# A nanobody against an archaeal cupin domain-containing protein

The target is a cupin domain-containing protein from Archaea.

Target sequence: MLKIERYPDLEEAFDENMVKDLDHVLIRHSYGKGRHILPHVHPKDDEYVIASRGHFRISSGGIEAEFDLDGTEVVVIYYPAGRDHGLEVLGEKLDYFVMRKPS

Starting nanobody, numbered sequentially like the target: QVQLQESGGGLVQAGGSLRLSCAGSGRTSSIASVAWFRQAPGKEREFVSSIFLSLGLAVYRDSVKGRFTIARDNAANAVYLQMNSLKPEDTAVYYCAAQDGYTGTAYWGQGTQVTVSS

The two are predicted to dock like this:
Amino acid sequence: MLKIERYPDLEEAFDENMVKDLDHVLIRHSYGKGRHILPHVHPKDDEYVIASRGHFRISSGGIEAEFDLDGTEVVVIYYPAGRDHGLEVLGEKLDYFVMRKPS
Amino acid sequence: QVQLQESGGGLVQAGGSLRLSCAGSGRTSSIASVAWFRQAPGKEREFVSSIFLSLGLAVYRDSVKGRFTIARDNAANAVYLQMNSLKPEDTAVYYCAAQDGYTGTAYWGQGTQVTVSS
Repeated sequence: MLKIERYPDLEEAFDENMVKDLDHVLIRHSYGKGRHILPHVHPKDDEYVIASRGHFRISSGGIEAEFDLDGTEVVVIYYPAGRDHGLEVLGEKLDYFVMRKPS
Repeated sequence: QVQLQESGGGLVQAGGSLRLSCAGSGRTSSIASVAWFRQAPGKEREFVSSIFLSLGLAVYRDSVKGRFTIARDNAANAVYLQMNSLKPEDTAVYYCAAQDGYTGTAYWGQGTQVTVSS
């Protein structure tokens, strides 16, 4: 299921289950206003989007959610394998991380 | 492409400390994270700690939080694991692993023995 969780900082947001199997890829993305990542799927990989600052909208399976983060908390958005997901940058800049790992 | 060498293992009494080092050589510029795993005789290898190099972000197995610290040593192109308040159950061969941030490829060291006597 699509899952959205909030944490006080990155240390709380990353747990051993995300990294313990050493089968993940962690990528930093940095995009400017208007960047639109159209909905797409990863059939065999789970994906976590981890963000703490920026204004953006996600879309997945007909659900949209908007975030305007000021750095006081970390949001983790979980997309299970096969779940479509997209993202649009609404603010001036969004820096975030994507962790992808086999399901 | 990437070679890892662990050092710093040994025999120590319970309550003592050891510092393990994982030195990297070769094409290390694309390595995004380094992790420590351990394996005791007859048990499966288990995660201990990892660090995301660009973030300096560390993750720990619950049973070692507060006792172990993972950190980058840029001067030595290495990652270390400071192990304090060691317990007999920490006895294991400790392995470091480096993961390429682009491909996900993991490179493993040969391991270093840590023995904690009671």

All structures and binding outcomes here come from computational predictions, with nothing measured.

## F52→Y and L57→F

The first variant pairs F52→Y with L57→F in the nanobody's CDR2, and is predicted to bind worse than the starting design. One substitution adds a hydroxyl and the other replaces a branched side chain with a ring. Neither design docks reliably, so contacts cannot explain the difference, and the start remains the incumbent.

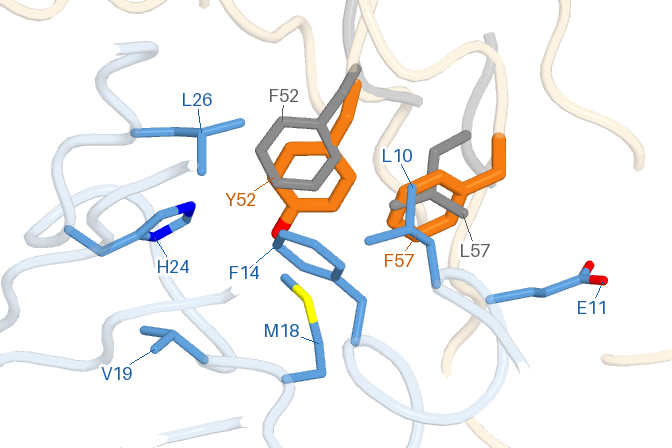
F52→Y and L57→F near target L10, F14, V19 and L26, with old side chains gray, new ones orange and target residues blue. Only one of the repeated predictions is pictured each time, with dashes for its possible hydrogen bonds; the description keeps to bonds found in a majority of the models.

## L55→A

With L55→A in CDR2, the binder is expected to bind less tightly. Cutting leucine back to a methyl group removes hydrophobic surface, but without a dependable pose I cannot say what that surface might have touched.

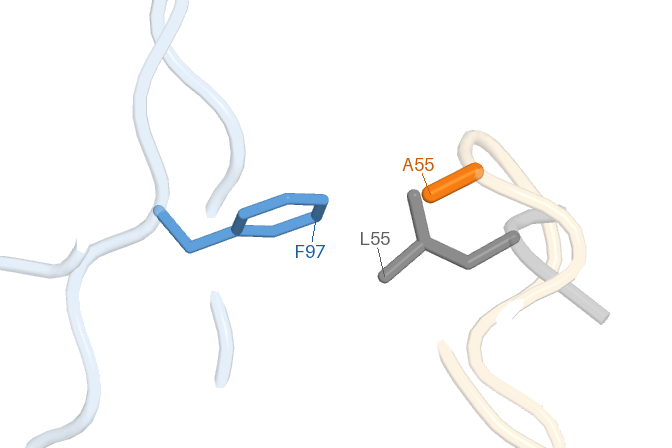
L55→A beside target F97.

## S54→W and G104→P

The predicted effect of S54→W in CDR2 together with G104→P in CDR3 is an improvement, and this variant becomes the incumbent. The model now settles on a pose, in which binder P104 rests against V25 on a target strand while W54 makes no consistent contact. Proline may stiffen CDR3 as well as supply a nonpolar surface, but the substitutions arrive together and neither can take the credit.

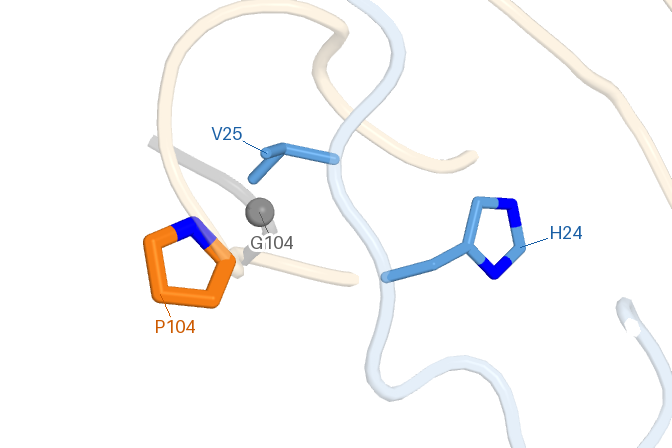
G104→P beside target H24 and V25.

## S33→N and L55→R

Grafting S33→N in CDR1 and L55→R onto the incumbent greatly loosens its predicted grip. Binder S33 has no regular partner, whereas L55 sits against target F14, L26 and F97. The variant has no reliable pose. I suspect the cost of putting a charged group in that hydrophobic patch, though the asparagine may contribute.

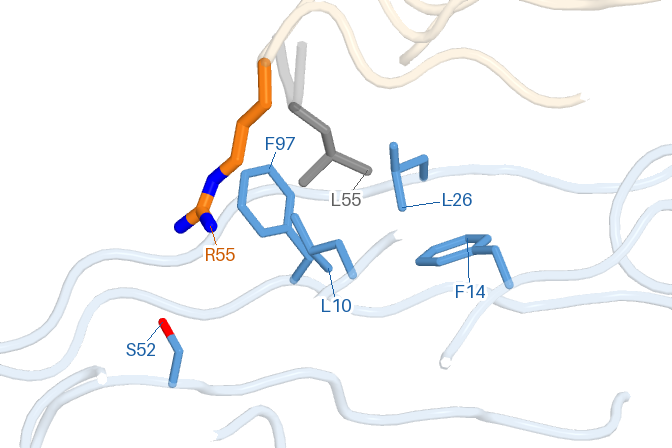
L55→R laid onto the earlier design's pose, with target L10, F14, L26, S52 and F97.

## L57→I, A58→V and V59→W

Three adjacent CDR2 substitutions, L57→I, A58→V and V59→W, give a far worse prediction than the incumbent. Binder L57 normally lies against target L10, E11 and F14, and V59 against D15, E16 and V19, while A58 has no steady contact. Tryptophan may be too large for the valine's place, and the other two add branching next to the backbone. The pose becomes uncertain, leaving these possibilities unresolved.

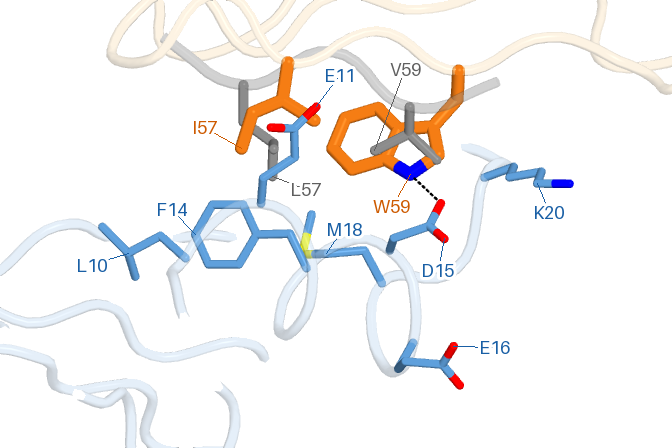
V59→W and L57→I near target L10, E11, F14, D15 and E16.

## F52→W, L57→E and T103→L

With F52→W and L57→E, plus T103→L in CDR3, the binder is predicted to bind much less tightly, and it no longer docks convincingly. In the incumbent, F52 nestles among target V19, H24, L26 and M99, where a larger ring might not fit. Glutamate at 57 would bring a negative charge toward target E11 and the nonpolar L10 and F14. Binder T103 only grazes target V25, making it a less obvious suspect.

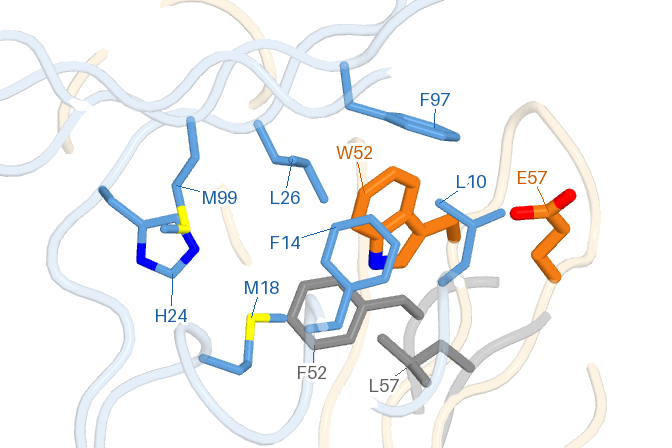
F52→W and L57→E near target L10, F14, H24, L26 and M99.

## L55→I, Q99→S and A106→L

The computed effect of L55→I with the CDR3 substitutions Q99→S and A106→L is a large reduction in binding. Binder Q99 lies against target L22 and H24 and hydrogen bonds to the H24 backbone, which serine is probably too short to reach. Isoleucine reshapes the side chain facing target F14, L26 and F97, and leucine enlarges one that just brushes target L22. No trustworthy pose remains to tell these effects apart.

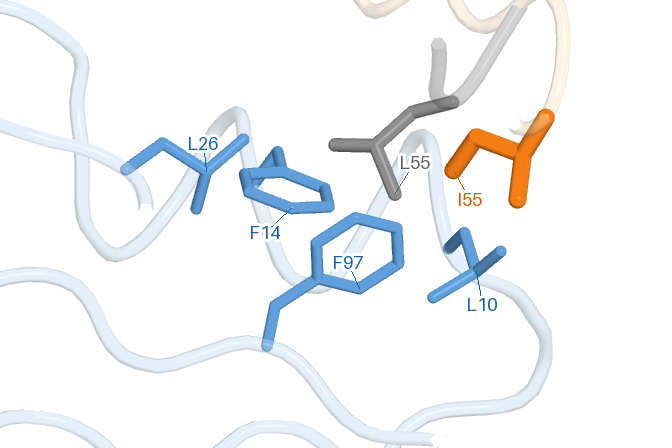
L55→I among target L10, F14, L26 and F97.

## A58→L, G101→A and A106→I

Adding A58→L, G101→A and A106→I sharply weakens the modelled grip and leaves the pose undefined. All three add bulk where the incumbent makes little or no contact. Binder G101, in CDR3, skims target V25, L26 and I27, so even a methyl group might keep the loop off that strand, but this variant does not isolate it.

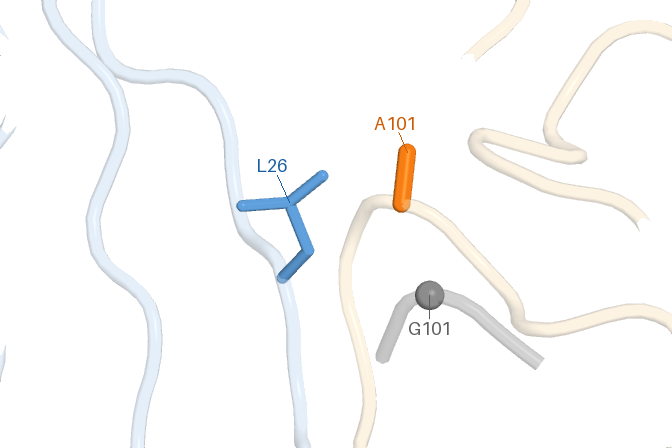
G101→A beside target L26.

## S50→N

S50→N alone, in CDR2, is predicted to be worse than the incumbent. The serine has no consistent contact with the target, and the variant with the larger amide cannot be placed reliably. The contacts do not explain this loss.

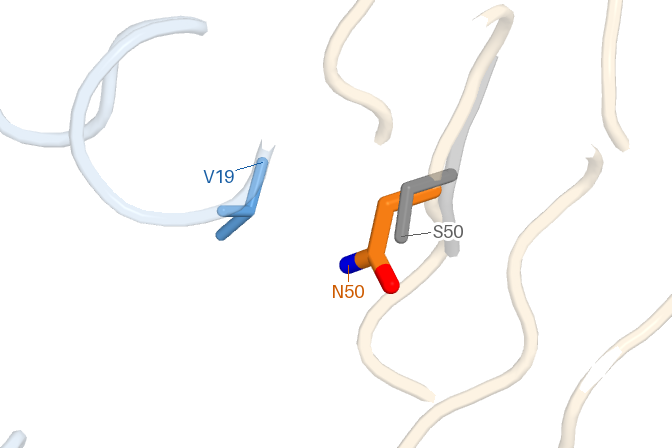
S50→N beside target V19.

## L55→D, P104→A and A106→V

With L55→D, P104→A and A106→V, the binder is expected to hold the target far less tightly. Aspartate would put a carboxylate against target F14, L26 and F97, while alanine removes the proline ring that meets target V25. Either could account for the loss of a clear pose, and valine also alters the light contact with target L22.

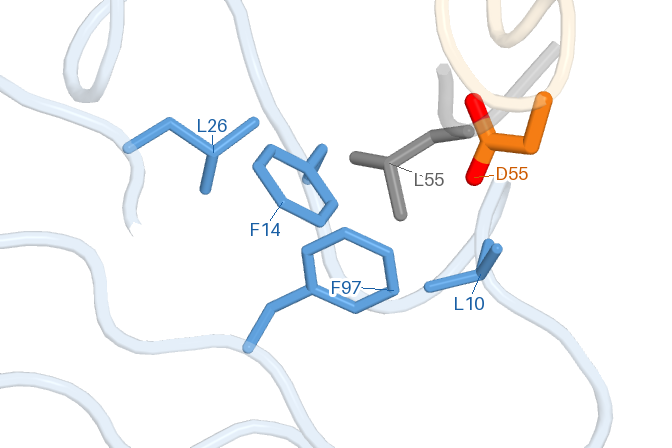
L55→D laid onto the earlier design's pose, with target L10, F14, L26 and F97.

## L55→S, L57→I and P104→R

The predicted effect of L55→S, L57→I and P104→R is a steep drop in binding, with no dependable pose. Serine offers little to cover target F14, L26 and F97, isoleucine changes the fit against L10, E11 and F14, and arginine puts a flexible, charged chain where proline meets V25. Three packing contacts are disturbed at once, so the blame cannot be divided.

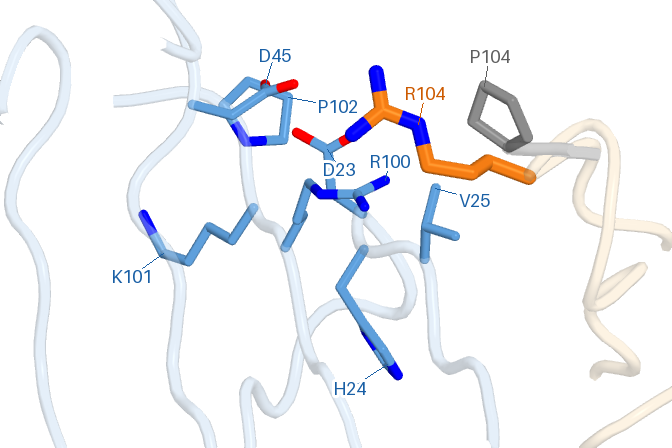
P104→R near target D23, H24, V25 and D45.

## L57→W

Grafting L57→W onto the incumbent leaves its predicted grip about the same. Where leucine touches target L10, E11 and F14, tryptophan packs against L10, F14 and M99 and hydrogen bonds to the L10 backbone. Binder L55 trades target F14 for L10, and P104 picks up target D23. The site evidently has room for a large ring, but the gains and losses seem to cancel, and the incumbent stays.

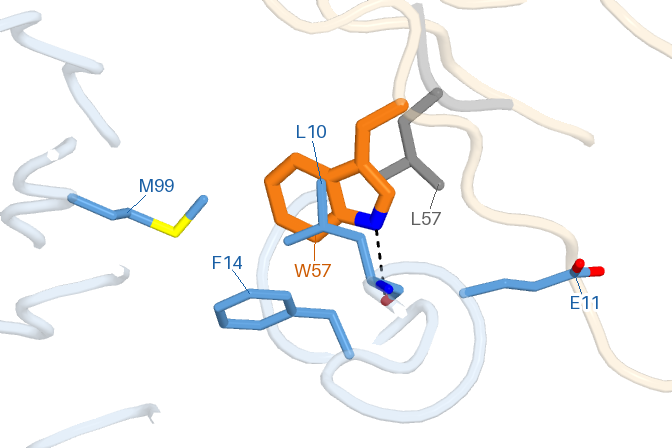
L57→W among target L10, E11, F14 and M99.

## F52→I and L55→T

The pair F52→I and L55→T comes out far worse in the prediction. Binder position 52 loses the ring that meets target V19, H24, L26 and M99, and position 55 becomes shorter and more polar opposite F14, L26 and F97. The pose is no longer secure, plausibly because the hydrophobic patch around target L26 is underfilled.

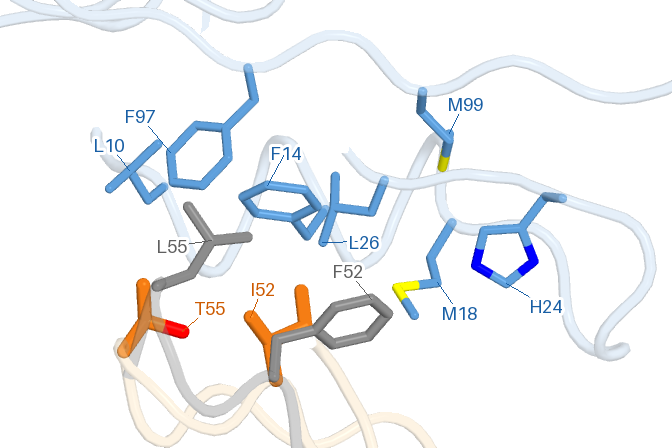
F52→I and L55→T near target F14, H24, L26, F97 and M99.

## L55→I, L57→F and T103→K

With L55→I, L57→F and T103→K, the binder is modelled as binding much less tightly and has no settled pose. Since position 57 accepts tryptophan, bulk alone is an unlikely explanation there. The isoleucine may fit poorly against target F14, L26 and F97, or the lysine may be unwelcome beside target V25.

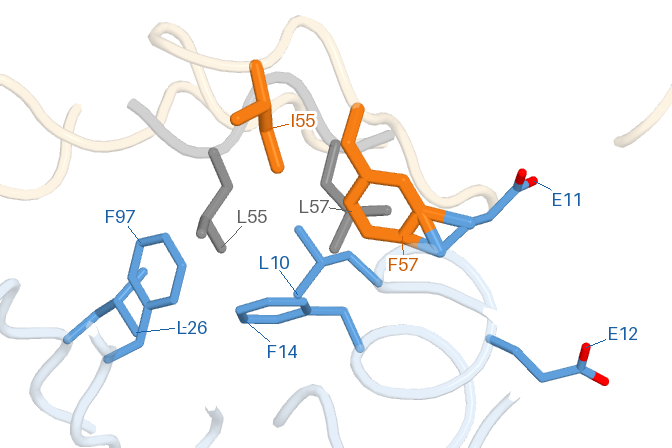
L57→F and L55→I near target L10, E11, F14, L26 and F97.

## L55→K

The computed effect of L55→K alone is a reduction in binding, again without a reliable pose. Lysine has a long aliphatic stem, but it lacks leucine's branch and ends in a charge. Together with the alanine result, this suggests that target F14, L26 and F97 need a side chain that is both substantial and nonpolar.

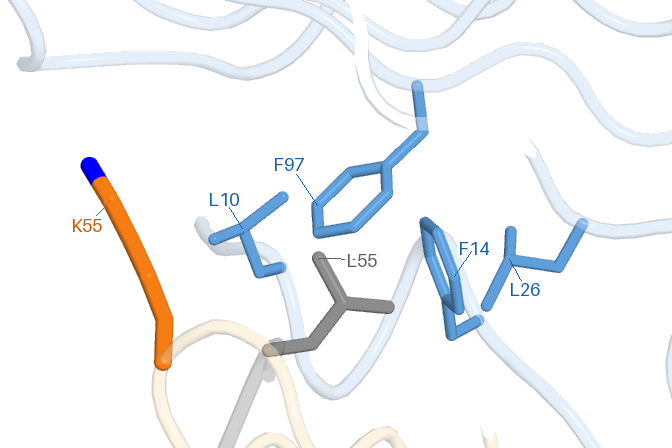
L55→K among target L10, F14, L26 and F97.

## Y102→G

Introducing Y102→G in CDR3 improves the predicted grip, and the variant becomes the incumbent. The tyrosine only brushes target V25, whereas the glycine forms a main-chain hydrogen bond with the backbone of target L26. Binder W54 also gains contacts with target L26, I27 and F97. My reading is that removing the ring, or freeing the backbone, lets CDR3 close onto the strand and helps seat CDR2 beside it.

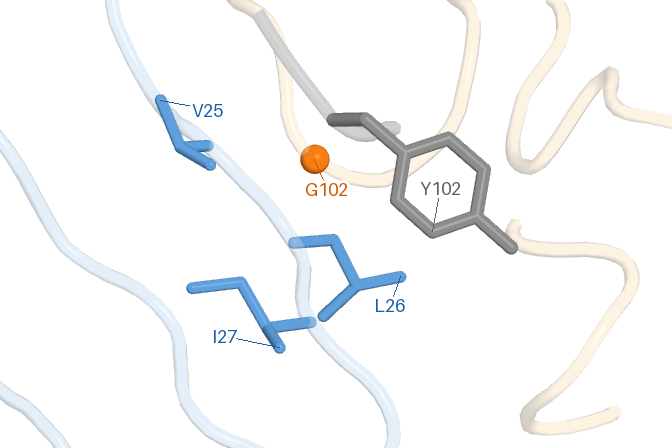
Y102→G beside target V25, L26 and I27.

## S30→N, S50→N and L57→W

Combining S30→N in CDR1 with S50→N and L57→W gives a better prediction than the incumbent, and all three are carried forward. Binder N30 grazes target R28, where serine had no steady contact. N50 packs against target V19, which S50 only brushes in the incumbent, and W57 meets target L10, A13 and F14 in place of L10, E11 and F14. Binder A32 also gains target L26, and P104 gains D23.

Tested singly before Y102→G, S50→N was unfavorable and L57→W neutral. Their value may depend on the altered CDR3, on each other or on N30, and this variant cannot say which.

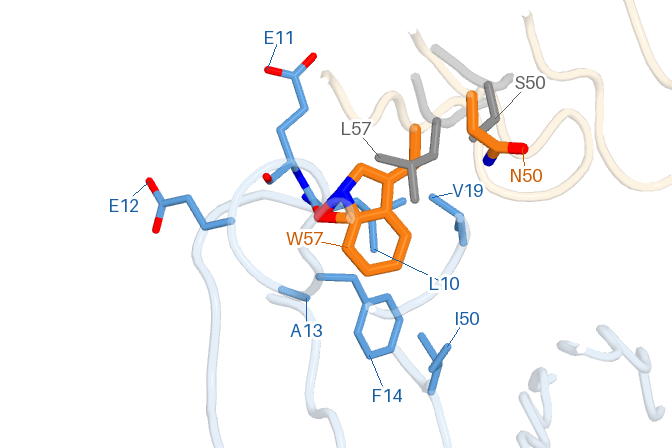
L57→W and S50→N near target L10, A13, F14 and V19.

## The final design

The best design carries S30→N, S50→N, S54→W, L57→W, Y102→G and G104→P. It is predicted to bind far better than the start, with a confidently modelled interface.

Final sequence: QVQLQESGGGLVQAGGSLRLSCAGSGRTSNIASVAWFRQAPGKEREFVSNIFLWLGWAVYRDSVKGRFTIARDNAANAVYLQMNSLKPEDTAVYYCAAQDGGTPTAYWGQGTQVTVSS

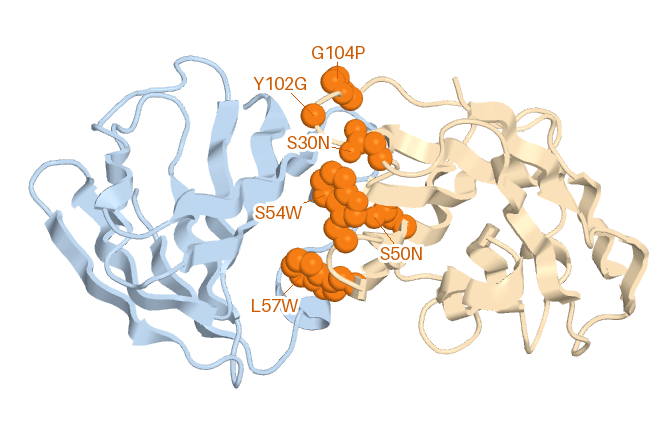
The final complex, with the target pale blue, the binder pale orange and side chains that differ from the start as orange spheres.

## What this target wants from a binder

The predictions favor a hydrophobic CDR2. Binder F52 covers target V19 and M99, W54 lies across L26, I27, R28 and F97, and L55 meets L26, I50 and F97. Position 57 takes leucine or tryptophan against target L10 and F14, while the compact V59 rests on D15, E16 and V19. Asparagine at 50 packs against target V19, but appears acceptable only in the right context.

In CDR3, the models favor a close approach to the target's backbone. Glycine at 102 bonds to the main chain of target L26, glutamine at 99 hydrogen bonds to H24, and proline at 104 packs against D23 and V25. The framework contributes too, with binder F37, F47 and W108 together covering target E16, V19, K20 and L22. Binder D62 makes a backbone hydrogen bond with target E16, although their like charges lie close. None of these framework positions was varied.

The predictions argue most clearly against shrinking or charging L55, and against keeping tyrosine at 102. Replacing F52, V59, Q99 or P104, or enlarging G101 or A106, also looks unfavorable, though that evidence comes only from combined substitutions.